Mutations in a minibinder designed against tRNA(adenine(34)) deaminase

The target is tRNA(adenine(34)) deaminase from Leishmaniinae.

Target sequence: MSVHYVDTFMRAALREAELALEEGEVPVGCVLVRTEANETVYTKLALQSSDAVTNAPPHAALLRSCDQLAESCIAARGRNQTNLQHHALAHAEFIAVQKLIDDATRGGDGSAGASSSKTGASEGENGVVEEEKQNRLTSPPTTPPLSSLADYVLYVTVEPCVMCGAMLLYNRIAHVFFGCRNPRFGGNGTVLALHASPRQQQLLLQQPSQPDQSAATMPRFAGTSKSSPSVDEGGIVCRGEWWPGYVSEGGHTEAEAISLLQRFYERENPNAPGHKRRRKA

Starting binder sequence: MNSGFTRFNKFKSEMKYYIKIIEKLIKKFIDEYDDDDDDDDDDDDYYIFFKLFIYLIISLLKKLQQ

Predicted complex (target, then binder):
């Protein structure tokens, strides 16, 4: 299924990255959007652009309506918290997925607004109302139990690292859009292509600039089997249909994502030219 | 028992365990090989640790397939 890029959601991911920067964290942010909602927003935005047929600028109320719709479609937000929580798993992607799971687990509980309206109790049989709005035992409102990420699109400002790429693969993320690449740890094409199917992995490894980095350069532990994870050629791989890969597309708002990272490292880098420790008022 | 919720939490728990192991291995390498200046940035050293980490991640993914 083709999933379309919606800039509004990457802008929301950038907003999370800015919040991470303000919190003293590496500025990586992300959002999760259901695939269906992503395509609905895309279609409405495409119709707005086609107003060029009428040669009239979009009405401001329509623009606000599209922005409000897009905002309501964000299922979870995440941003880097590794400094706050002292371990490597507090990457934006893990944070967002955890929030998604937490919301699904307490779906009825999260509807405190509905429970605060006593009027709902009046029509819904007063006898069972007290916690039933939170405990719609028969059916959570609109959130089915989370079984995988197969119906979700991830927008993240920086290419998922190897850990996040593996987590997304194991949980079958539908599609990833990312901003800039992650040169040290990128797992969606820069250092490894965990997202690629075995066939796509093969193609990536045969690119003209593929270095002569066979698994032979890797240290061999006792009992080490033949080399790197296999796609039959020693590349990194989702074997056959073990976990089918996912599409991951980078370069979206890349300059802004890089700018945020530069601001973080310049602020913390004692060798930064000329502006070391410069604090903005 | 549980469904996707358990699956994500199981991945997280196993990965946290592997990360602790890798951190200890890295610290042991640093402590036992010349801490010379750590000129650190020997990309080959990072590449070697990264390849080991990749093997552990792949092993984890295979384990979780079951």
């Amino acid at each position: 299924m083709s999933v379309h890029y919606v800039d509004t959601f990457m802008r929301a991911a950038l907003r999370e990255a800015e919040l991470a920067l303000e919190e003293g964290e590496v500025p990586v942010g992300c959002v999760l959007v259901r695939t269906e909602a992503n395509e609905t927003v895309y279609t409405k935005l495409a119709l707005q652009s086609s107003d060029a047929v009428t040669n009239a600028p979009p009405h401001a109320a329509l623009l606000r309506s599209c922005d409000q719709l897009a905002e309501s479609c964000i299922a979870a937000r995440g941003r880097n918290q590794t400094n706050l929580q002292h371990h490597a798993l507090a990457h934006a992607e893990f944070i967002a997925v955890q929030k998604l799971i937490d919301d699904a687990t307490r779906g009825g509980d999260g509807s405190a607004g509905a429970s605060s309206s006593k009027t709902g109790a009046s029509e819904g049989e007063n006898g069972v109302v007290e916690e039933e709005k939170q405990n719609r035992l028969t059916s959570p409102p609109t959130t089915p139990p989370l079984s995988s990420l197969a119906d979700y699109v991830l927008y993240v400002t920086v290419e998922p690292c190897v850990m996040c790429g593996a987590m997304l693969l194991y949980n079958r993320i539908a599609h990833v859009f990312f901003g800039c690449r992650n040169p040290r740890f990128g797992g969606n094409g820069t250092v490894l292509a965990l997202h690629a199917s075995p066939r796509q992995q093969q193609l990536l490894l045969q690119q003209p600039s593929q270095p002569d980095q066979s698994a032979a350069t890797m240290p061999r532990f006792a009992g080490t089997s033949k080399s790197s994870p296999s796609v039959d050629e020693g590349g990194i791989v989702c074997r056959g249909e073990w976990w089918p890969g996912y599409v991951s597309e980078g370069g979206h708002t890349e300059a802004e994502a890089i700018s945020l990272l530069q601001r973080f490292y310049e602020r913390e880098n004692p060798n930064a030219p000329g502006h070391k420790r410069r604090r903005k008022a | 028992m549980n469904s996707g919720f358990t699956r994500f939490n199981k991945f997280k728990s196993e990965m946290k365990y592997y990360i602790k192991i890798i951190e200890k291995l890295i610290k042991k390498f640093i402590d036992e090989y010349d801490d010379d200046d750590d000129d650190d940035d020997d990309d080959d050293d990072y590449y070697i640790f990264f390849k080991l980490f990749i093997y552990l991640i792949i092993s984890l993914l295979k384990k979780l397939q079951q």

All structures and binding effects described here are computed predictions, and none has been measured.

1. The first mutant changes phenylalanine 53 to histidine, lysine 62 to phenylalanine and glutamine 65 to lysine, and ranks about level with the starting design. All three positions lie in the binder's second helix. Neither sequence can be placed reliably on the target, so there are no contacts to compare. The starting design remains the parent sequence.

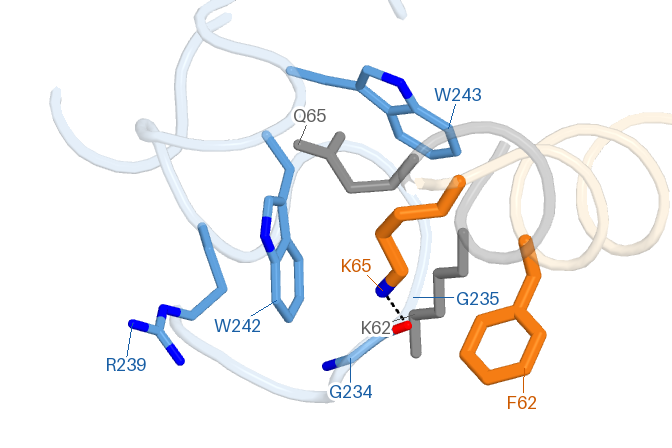
Lysine 62 to phenylalanine and glutamine 65 to lysine near target Arg239, Trp242 and Trp243, with old side chains gray, new ones orange and target residues blue. The close-ups each come from a single predicted structure, whose polar contacts are dashed; the discussion ignores those that don't recur across predictions.

2. Mutating glutamine 65 to methionine gives a design that ranks higher. The binder now takes up a defined position, with Met65, at the end of its second helix, resting against target Leu169, Tyr170 and Trp243. A flexible, nonpolar side chain probably suits this aliphatic and aromatic patch better than a polar amide does. This mutant becomes the parent sequence.

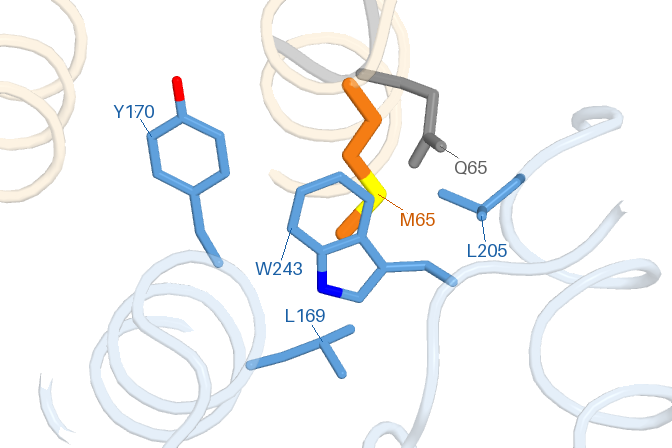
Glutamine 65 to methionine, with target Leu169, Tyr170 and Trp243.

3. With phenylalanine 8 changed to leucine, the design ranks lower. In the parent sequence, Phe8 of the first helix lies among target Phe94, Val97, Gln98, Ile101 and Met167, and a backbone hydrogen bond links it to target Asn171. The mutant has no dependable placement. Leucine is also hydrophobic, which suggests that this site needs the size or flat face of the ring. Phe8 stays.

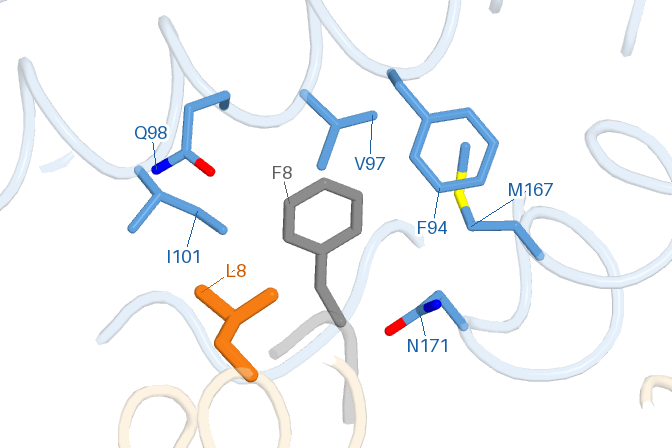
Phenylalanine 8 to leucine, with target Phe94, Val97, Ile101 and Met167.

4. Arginine 7 to methionine, tyrosine 46 to leucine and leucine 64 to phenylalanine together rank far worse. In the parent sequence, Arg7 of the first helix lies against target Tyr170 and Asn171 and hydrogen-bonds to the Tyr170 backbone, despite the like charge of target Arg172 nearby. Leu64 also meets target Tyr170, while Tyr46 has no consistent partner. The mutant's position is uncertain. Disturbed contacts around target Tyr170 are a plausible cause, but no single mutation can be blamed, and all are dropped.

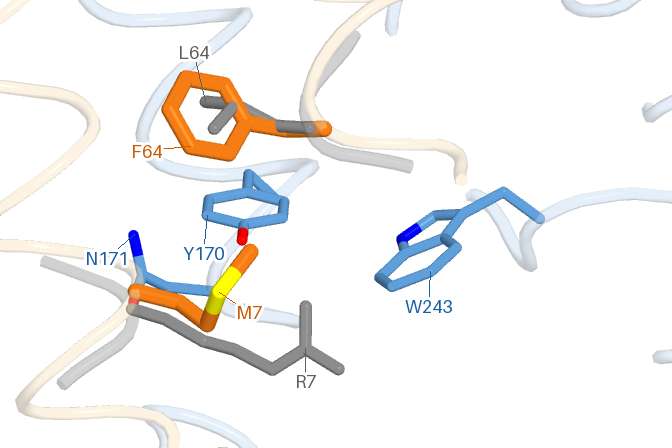
Arginine 7 to methionine and leucine 64 to phenylalanine, with target Tyr170, Asn171 and Trp243.

5. A mutant combining arginine 7 to glutamine, lysine 10 to histidine and tyrosine 46 to glutamine ranks worse, and the parent sequence stands. It yields no trustworthy arrangement on the target. Of the replaced residues, Lys10 only grazes target Tyr170 and Tyr46 makes no lasting contact. Arg7, with its hydrogen bond to the target backbone, has the most to lose, although its effect is not isolated.

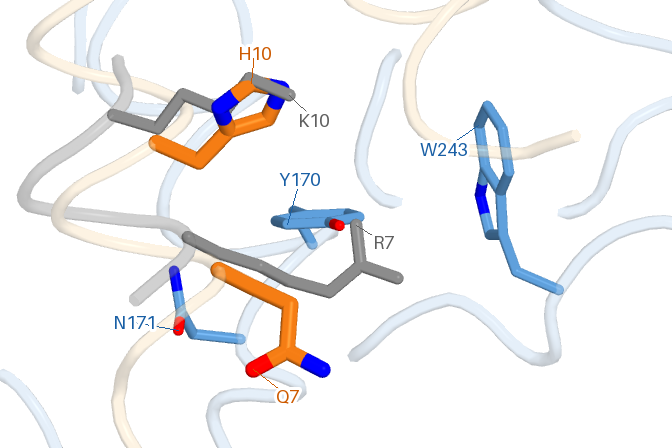
Arginine 7 to glutamine and lysine 10 to histidine, with target Tyr170, Asn171 and Trp243.

6. Changing glycine 4 to alanine, tyrosine 47 to aspartate and phenylalanine 53 to leucine produces a better-ranked design. Positions 4 and 47 previously had no stable contacts. Ala4, early in the first helix, now sits against the target loop from Leu146 to Ser148 and forms backbone-to-backbone hydrogen bonds with its Leu146 and Ser147. In the second helix, Asp47 forms a salt bridge with target Arg184, and Leu53 keeps the contact with target Met163 while adding target Phe185. Binder Ile19 loses touch with target Ala88. Alanine's helix preference, the charge pair and the new packing could each contribute. All three mutations are carried forward.

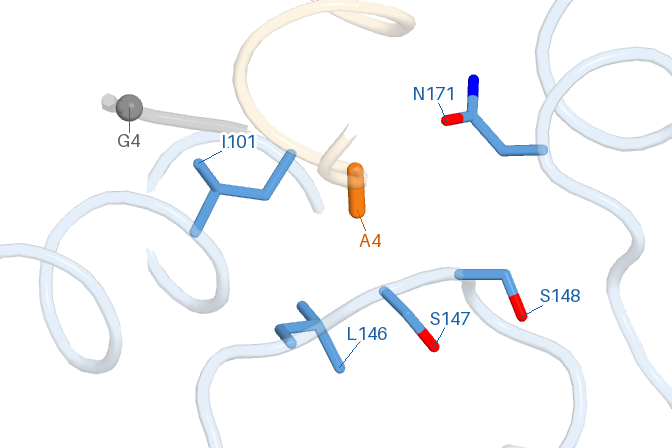
Glycine 4 to alanine, with target Leu146, Ser147 and Ser148.

7. The next mutant carries phenylalanine 11 to leucine, isoleucine 57 to leucine and leucine 61 to tryptophan, and ranks much lower. In the parent sequence, Phe11 contacts target Phe94, Ala166, Met167 and Tyr170; Ile57 contacts target Val162 and Met163; and Leu61 contacts target Ala166 and Trp243. All three thus bear on the same target helix, and the mutant no longer docks convincingly. Removing one ring and adding a bulkier one elsewhere may spoil the fit, but the effects cannot be separated. None is kept.

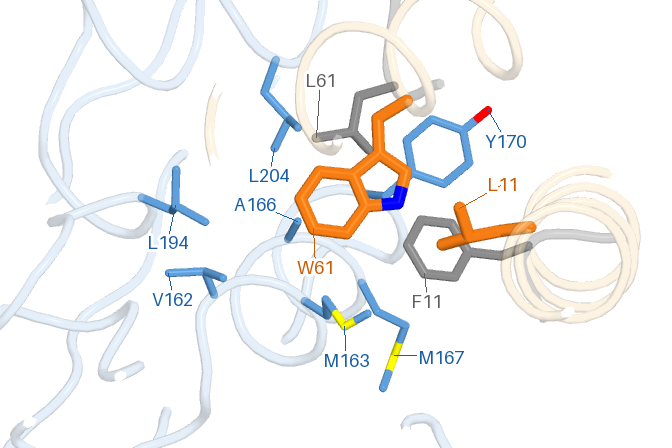
Phenylalanine 11 to leucine and leucine 61 to tryptophan, with target Met163, Ala166, Met167 and Tyr170.

8. The design ranks higher with serine 3 to threonine, isoleucine 21 to glutamate and phenylalanine 50 to leucine. Position 3, just before the first helix, still only brushes target Leu146 and Ser147, and position 21 remains uninvolved. Leu50 lies against target Arg184 and Phe185, as the phenylalanine did, so a ring appears unnecessary there. These unchanged contacts do not explain the gain. The mutant is the new parent sequence.

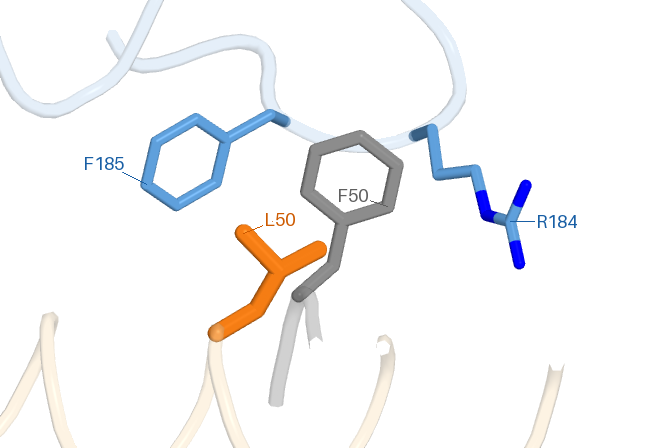
Phenylalanine 50 to leucine, with target Arg184 and Phe185.

9. Aspartate 43 to glutamate leaves the ranking essentially unchanged. Asp43, in the second helix, forms salt bridges with target Arg184 and Arg279, whereas the longer glutamate makes only slight contact with Arg184. Those particular bridges may add little, or keeping a negative charge near this basic patch may be enough. The parent sequence keeps Asp43.

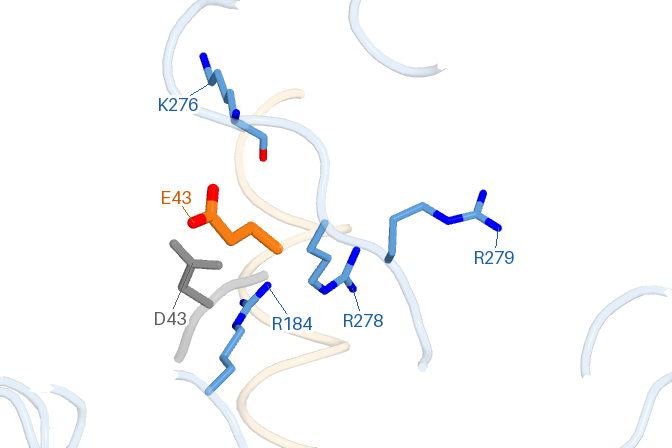
Aspartate 43 to glutamate, with target Arg184, Arg278 and Arg279.

10. Combining arginine 7 to glutamine, tyrosine 55 to histidine and lysine 62 to arginine gives a mutant that ranks lower. Gln7 still touches target Tyr170 but lacks arginine's hydrogen bond to its backbone. Position 55 makes no regular contact in either design, while Arg62 reaches target Cys238 where lysine had no partner. The binder also shifts: Leu53 and Ile54 leave target Phe185, Phe49 takes up contact with it, and Leu50 and Leu53 gain target Val191 and Val162, respectively. The missing hydrogen bond or the rearranged packing could be responsible. The mutations are discarded.

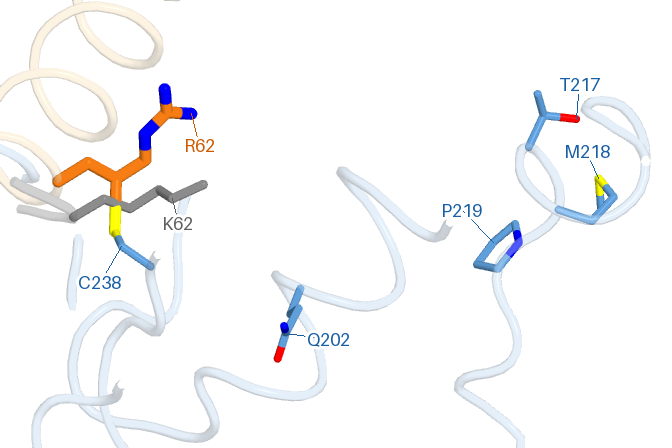
Lysine 62 to arginine, with target Met218, Pro219 and Cys238.

11. Isoleucine 54 to leucine ranks far below the parent sequence. Ile54, in the second helix, lies against target Val162, Phe185 and Leu192. Leucine keeps Val162 and Leu192 but trades Phe185 for Val191, and binder Leu53 gains target Val162. Because the two side chains have the same size and similar hydrophobicity, shape is the likely issue: isoleucine branches closer to the backbone and may fit better against target Phe185. The modest contact changes only partly account for so large a drop. Ile54 is retained.

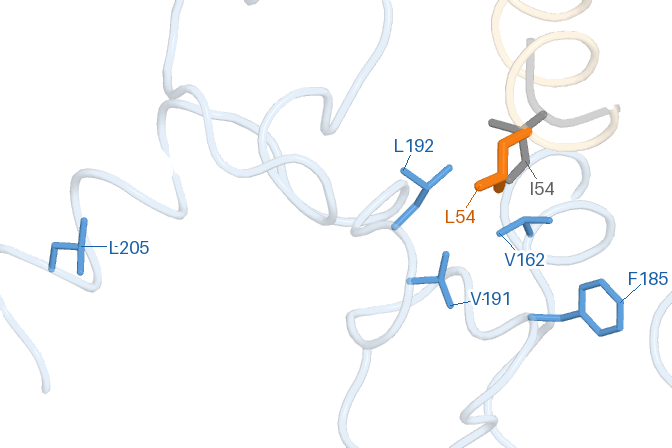
Isoleucine 54 to leucine, with target Val162, Phe185, Val191 and Leu192.

12. When phenylalanine 8 is mutated to serine, the design ranks far worse and is set aside. A small hydroxyl side chain cannot cover the largely nonpolar surface of target Phe94, Val97, Gln98, Ile101 and Met167, and the binder loses its well-defined placement. Together with the leucine mutant, this points to the Phe8 ring as an anchor of the first helix.

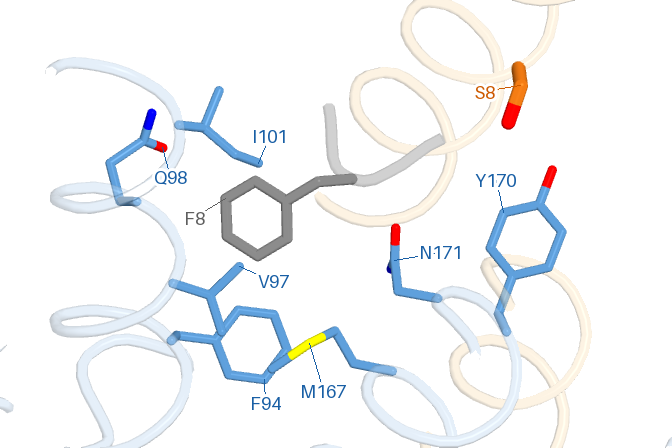
Phenylalanine 8 to serine, with target Phe94, Val97, Gln98, Ile101 and Met167.

13. Lysine 12 to glutamate, tyrosine 46 to tryptophan and isoleucine 57 to threonine jointly rank much worse. In the parent sequence, Lys12 of the first helix touches target Phe94 and hydrogen-bonds to target Gln98, Tyr46 now rests on target Arg184, and Ile57 meets target Val162 and Met163. The mutant cannot be positioned with confidence, leaving it unclear whether the charge reversal, the larger ring or the smaller polar residue is at fault. The parent sequence is unchanged.

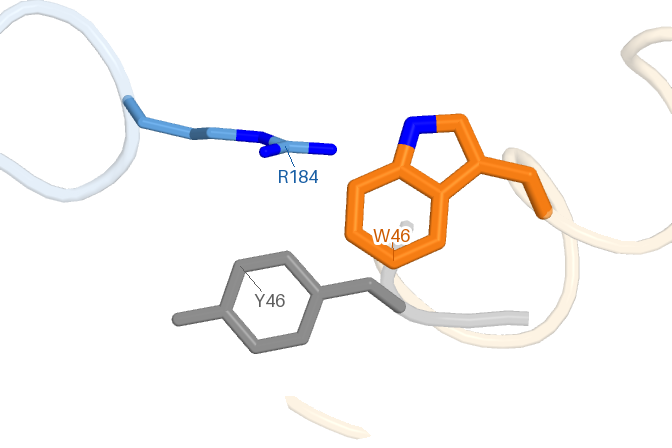
Tyrosine 46 to tryptophan, with target Arg184.

14. On its own, isoleucine 57 to threonine ranks better. Thr57 keeps the contact with target Val162 but gives up target Met163, and the neighbouring binder residue Ile58 gains target Leu192. Threonine retains isoleucine's branching in a smaller side chain, which may let the second helix settle more favorably. The preceding mutant's drop therefore probably involves Glu12 or Trp46, alone or in combination with the other changes. Thr57 joins the parent sequence.

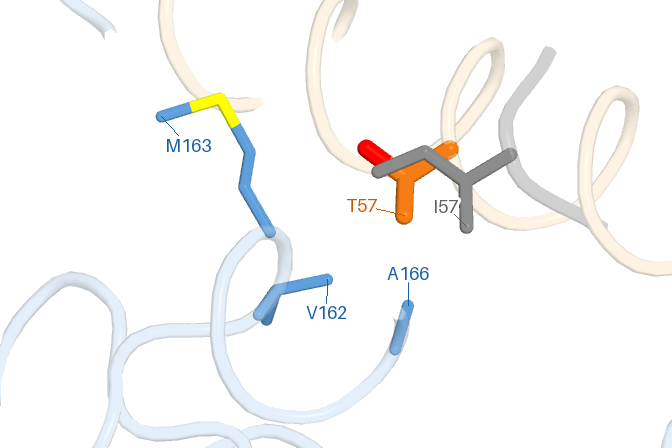
Isoleucine 57 to threonine, with target Val162, Met163 and Ala166.

15. A higher ranking follows from lysine 12 to serine. The lysine's hydrogen bond to target Gln98 disappears, and Ser12 only skims target Leu89 and Phe94. Earlier in the same helix, however, Ala4 gains contact with target Ile101 and a backbone hydrogen bond to target Asn171, and Arg7 also comes against Asn171. A short, uncharged side chain may allow the helix to seat better, outweighing the lost bond. The mutation is carried forward.

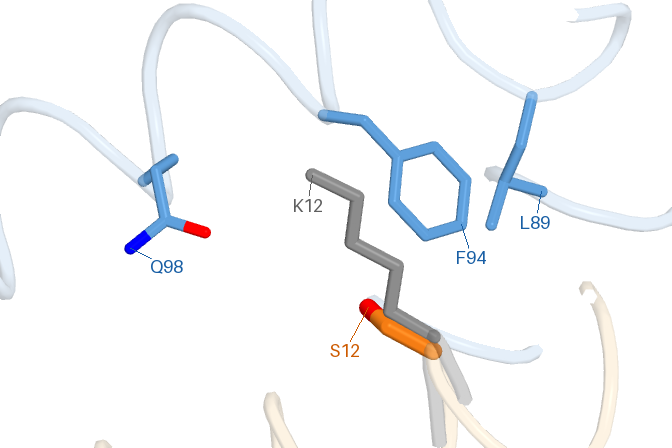
Lysine 12 to serine, with target Leu89, Phe94 and Gln98.

16. With aspartate 31 changed to glycine, the design ranks neither higher nor lower to any clear degree. This first-helix position has no persistent target contact with either residue. The binder nevertheless moves, so that Tyr46 gains target Arg278 and Arg7 loses its hydrogen bond to the backbone of target Tyr170. These changes may offset each other, or that bond alone may count for little. Asp31 stays.

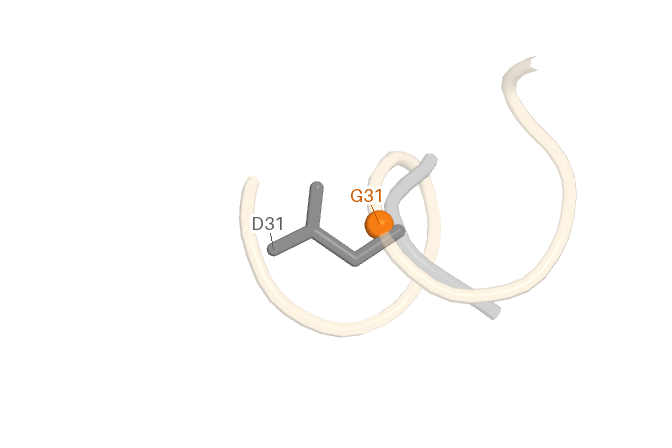
Aspartate 31 to glycine, with no target residue near enough to be drawn.

17. Arginine 7 to serine ranks worse. In the parent sequence, Arg7 now contacts target Tyr170, Asn171 and Trp243, hydrogen-bonds to the Tyr170 backbone and forms a salt bridge with target Glu241, still close to target Arg172. Serine touches Tyr170 and hydrogen-bonds to Asn171, but loses the rest. The binder shifts, and Ala4 loses target Ile101 and Ser148 and its backbone bond to target Leu146, while binder Ile19 and Asp42 gain target Met163 and Lys276, respectively. Arginine's reach and charge seem to help hold the start of the helix in place, outweighing any repulsion from target Arg172. Arg7 is retained.

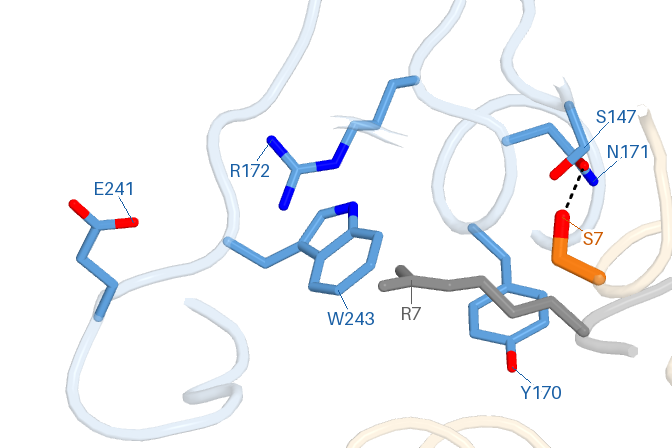
Arginine 7 to serine, with target Tyr170, Asn171, Arg172, Glu241 and Trp243.

The best design is mutant 15, which ranks far higher than the starting design and has a confidently predicted interface. It accumulates the mutations of mutants 2, 6, 8, 14 and 15.

Final binder sequence: MNTAFTRFNKFSSEMKYYIKEIEKLIKKFIDEYDDDDDDDDDDDDYDIFLKLLIYLTISLLKKLMQ

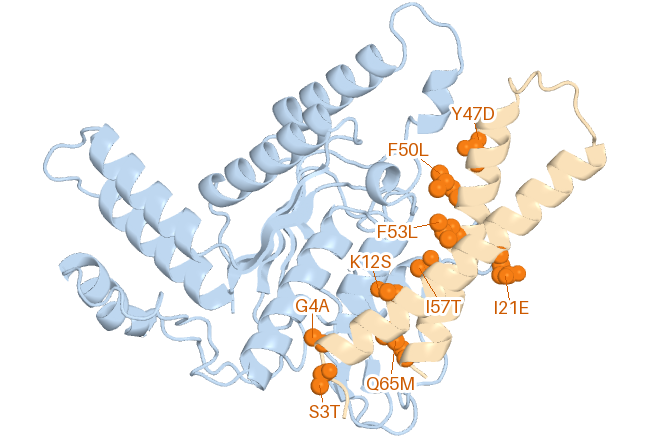
The whole final complex, with the target pale blue, the binder pale orange and side chains that differ from the start as orange spheres.

The predictions favor a binder whose two helices cover the target's largely hydrophobic surface around Phe94 and from Val162 to Tyr170. On the first helix, they favor an aromatic ring at position 8 against target Phe94, Val97, Ile101 and Met167, a long basic side chain at 7 reaching target Tyr170 and Glu241, and a small serine at 12 in preference to lysine. Ala4 beside the target's Leu146 loop and Phe11 against target Tyr170 complete this face, though neither was varied alone.

On the second helix, the predictions favor isoleucine at 54 against target Val162 and Phe185, the smaller branched threonine at 57, and nonpolar methionine at 65 against target Leu169, Tyr170 and Trp243. Leucines at 50 and 53 beside target Phe185, and an aspartate at 47 paired with target Arg184, are supported only as parts of combined mutants. Position 43 accepts either acidic residue.

The changes to avoid, on these predictions, are replacing the Phe8 ring with a smaller side chain, shortening and neutralizing Arg7, and exchanging Ile54 for leucine. Tryptophan at 46 or 61 and glutamate at 12 are also suspect, but each appears only alongside other mutations.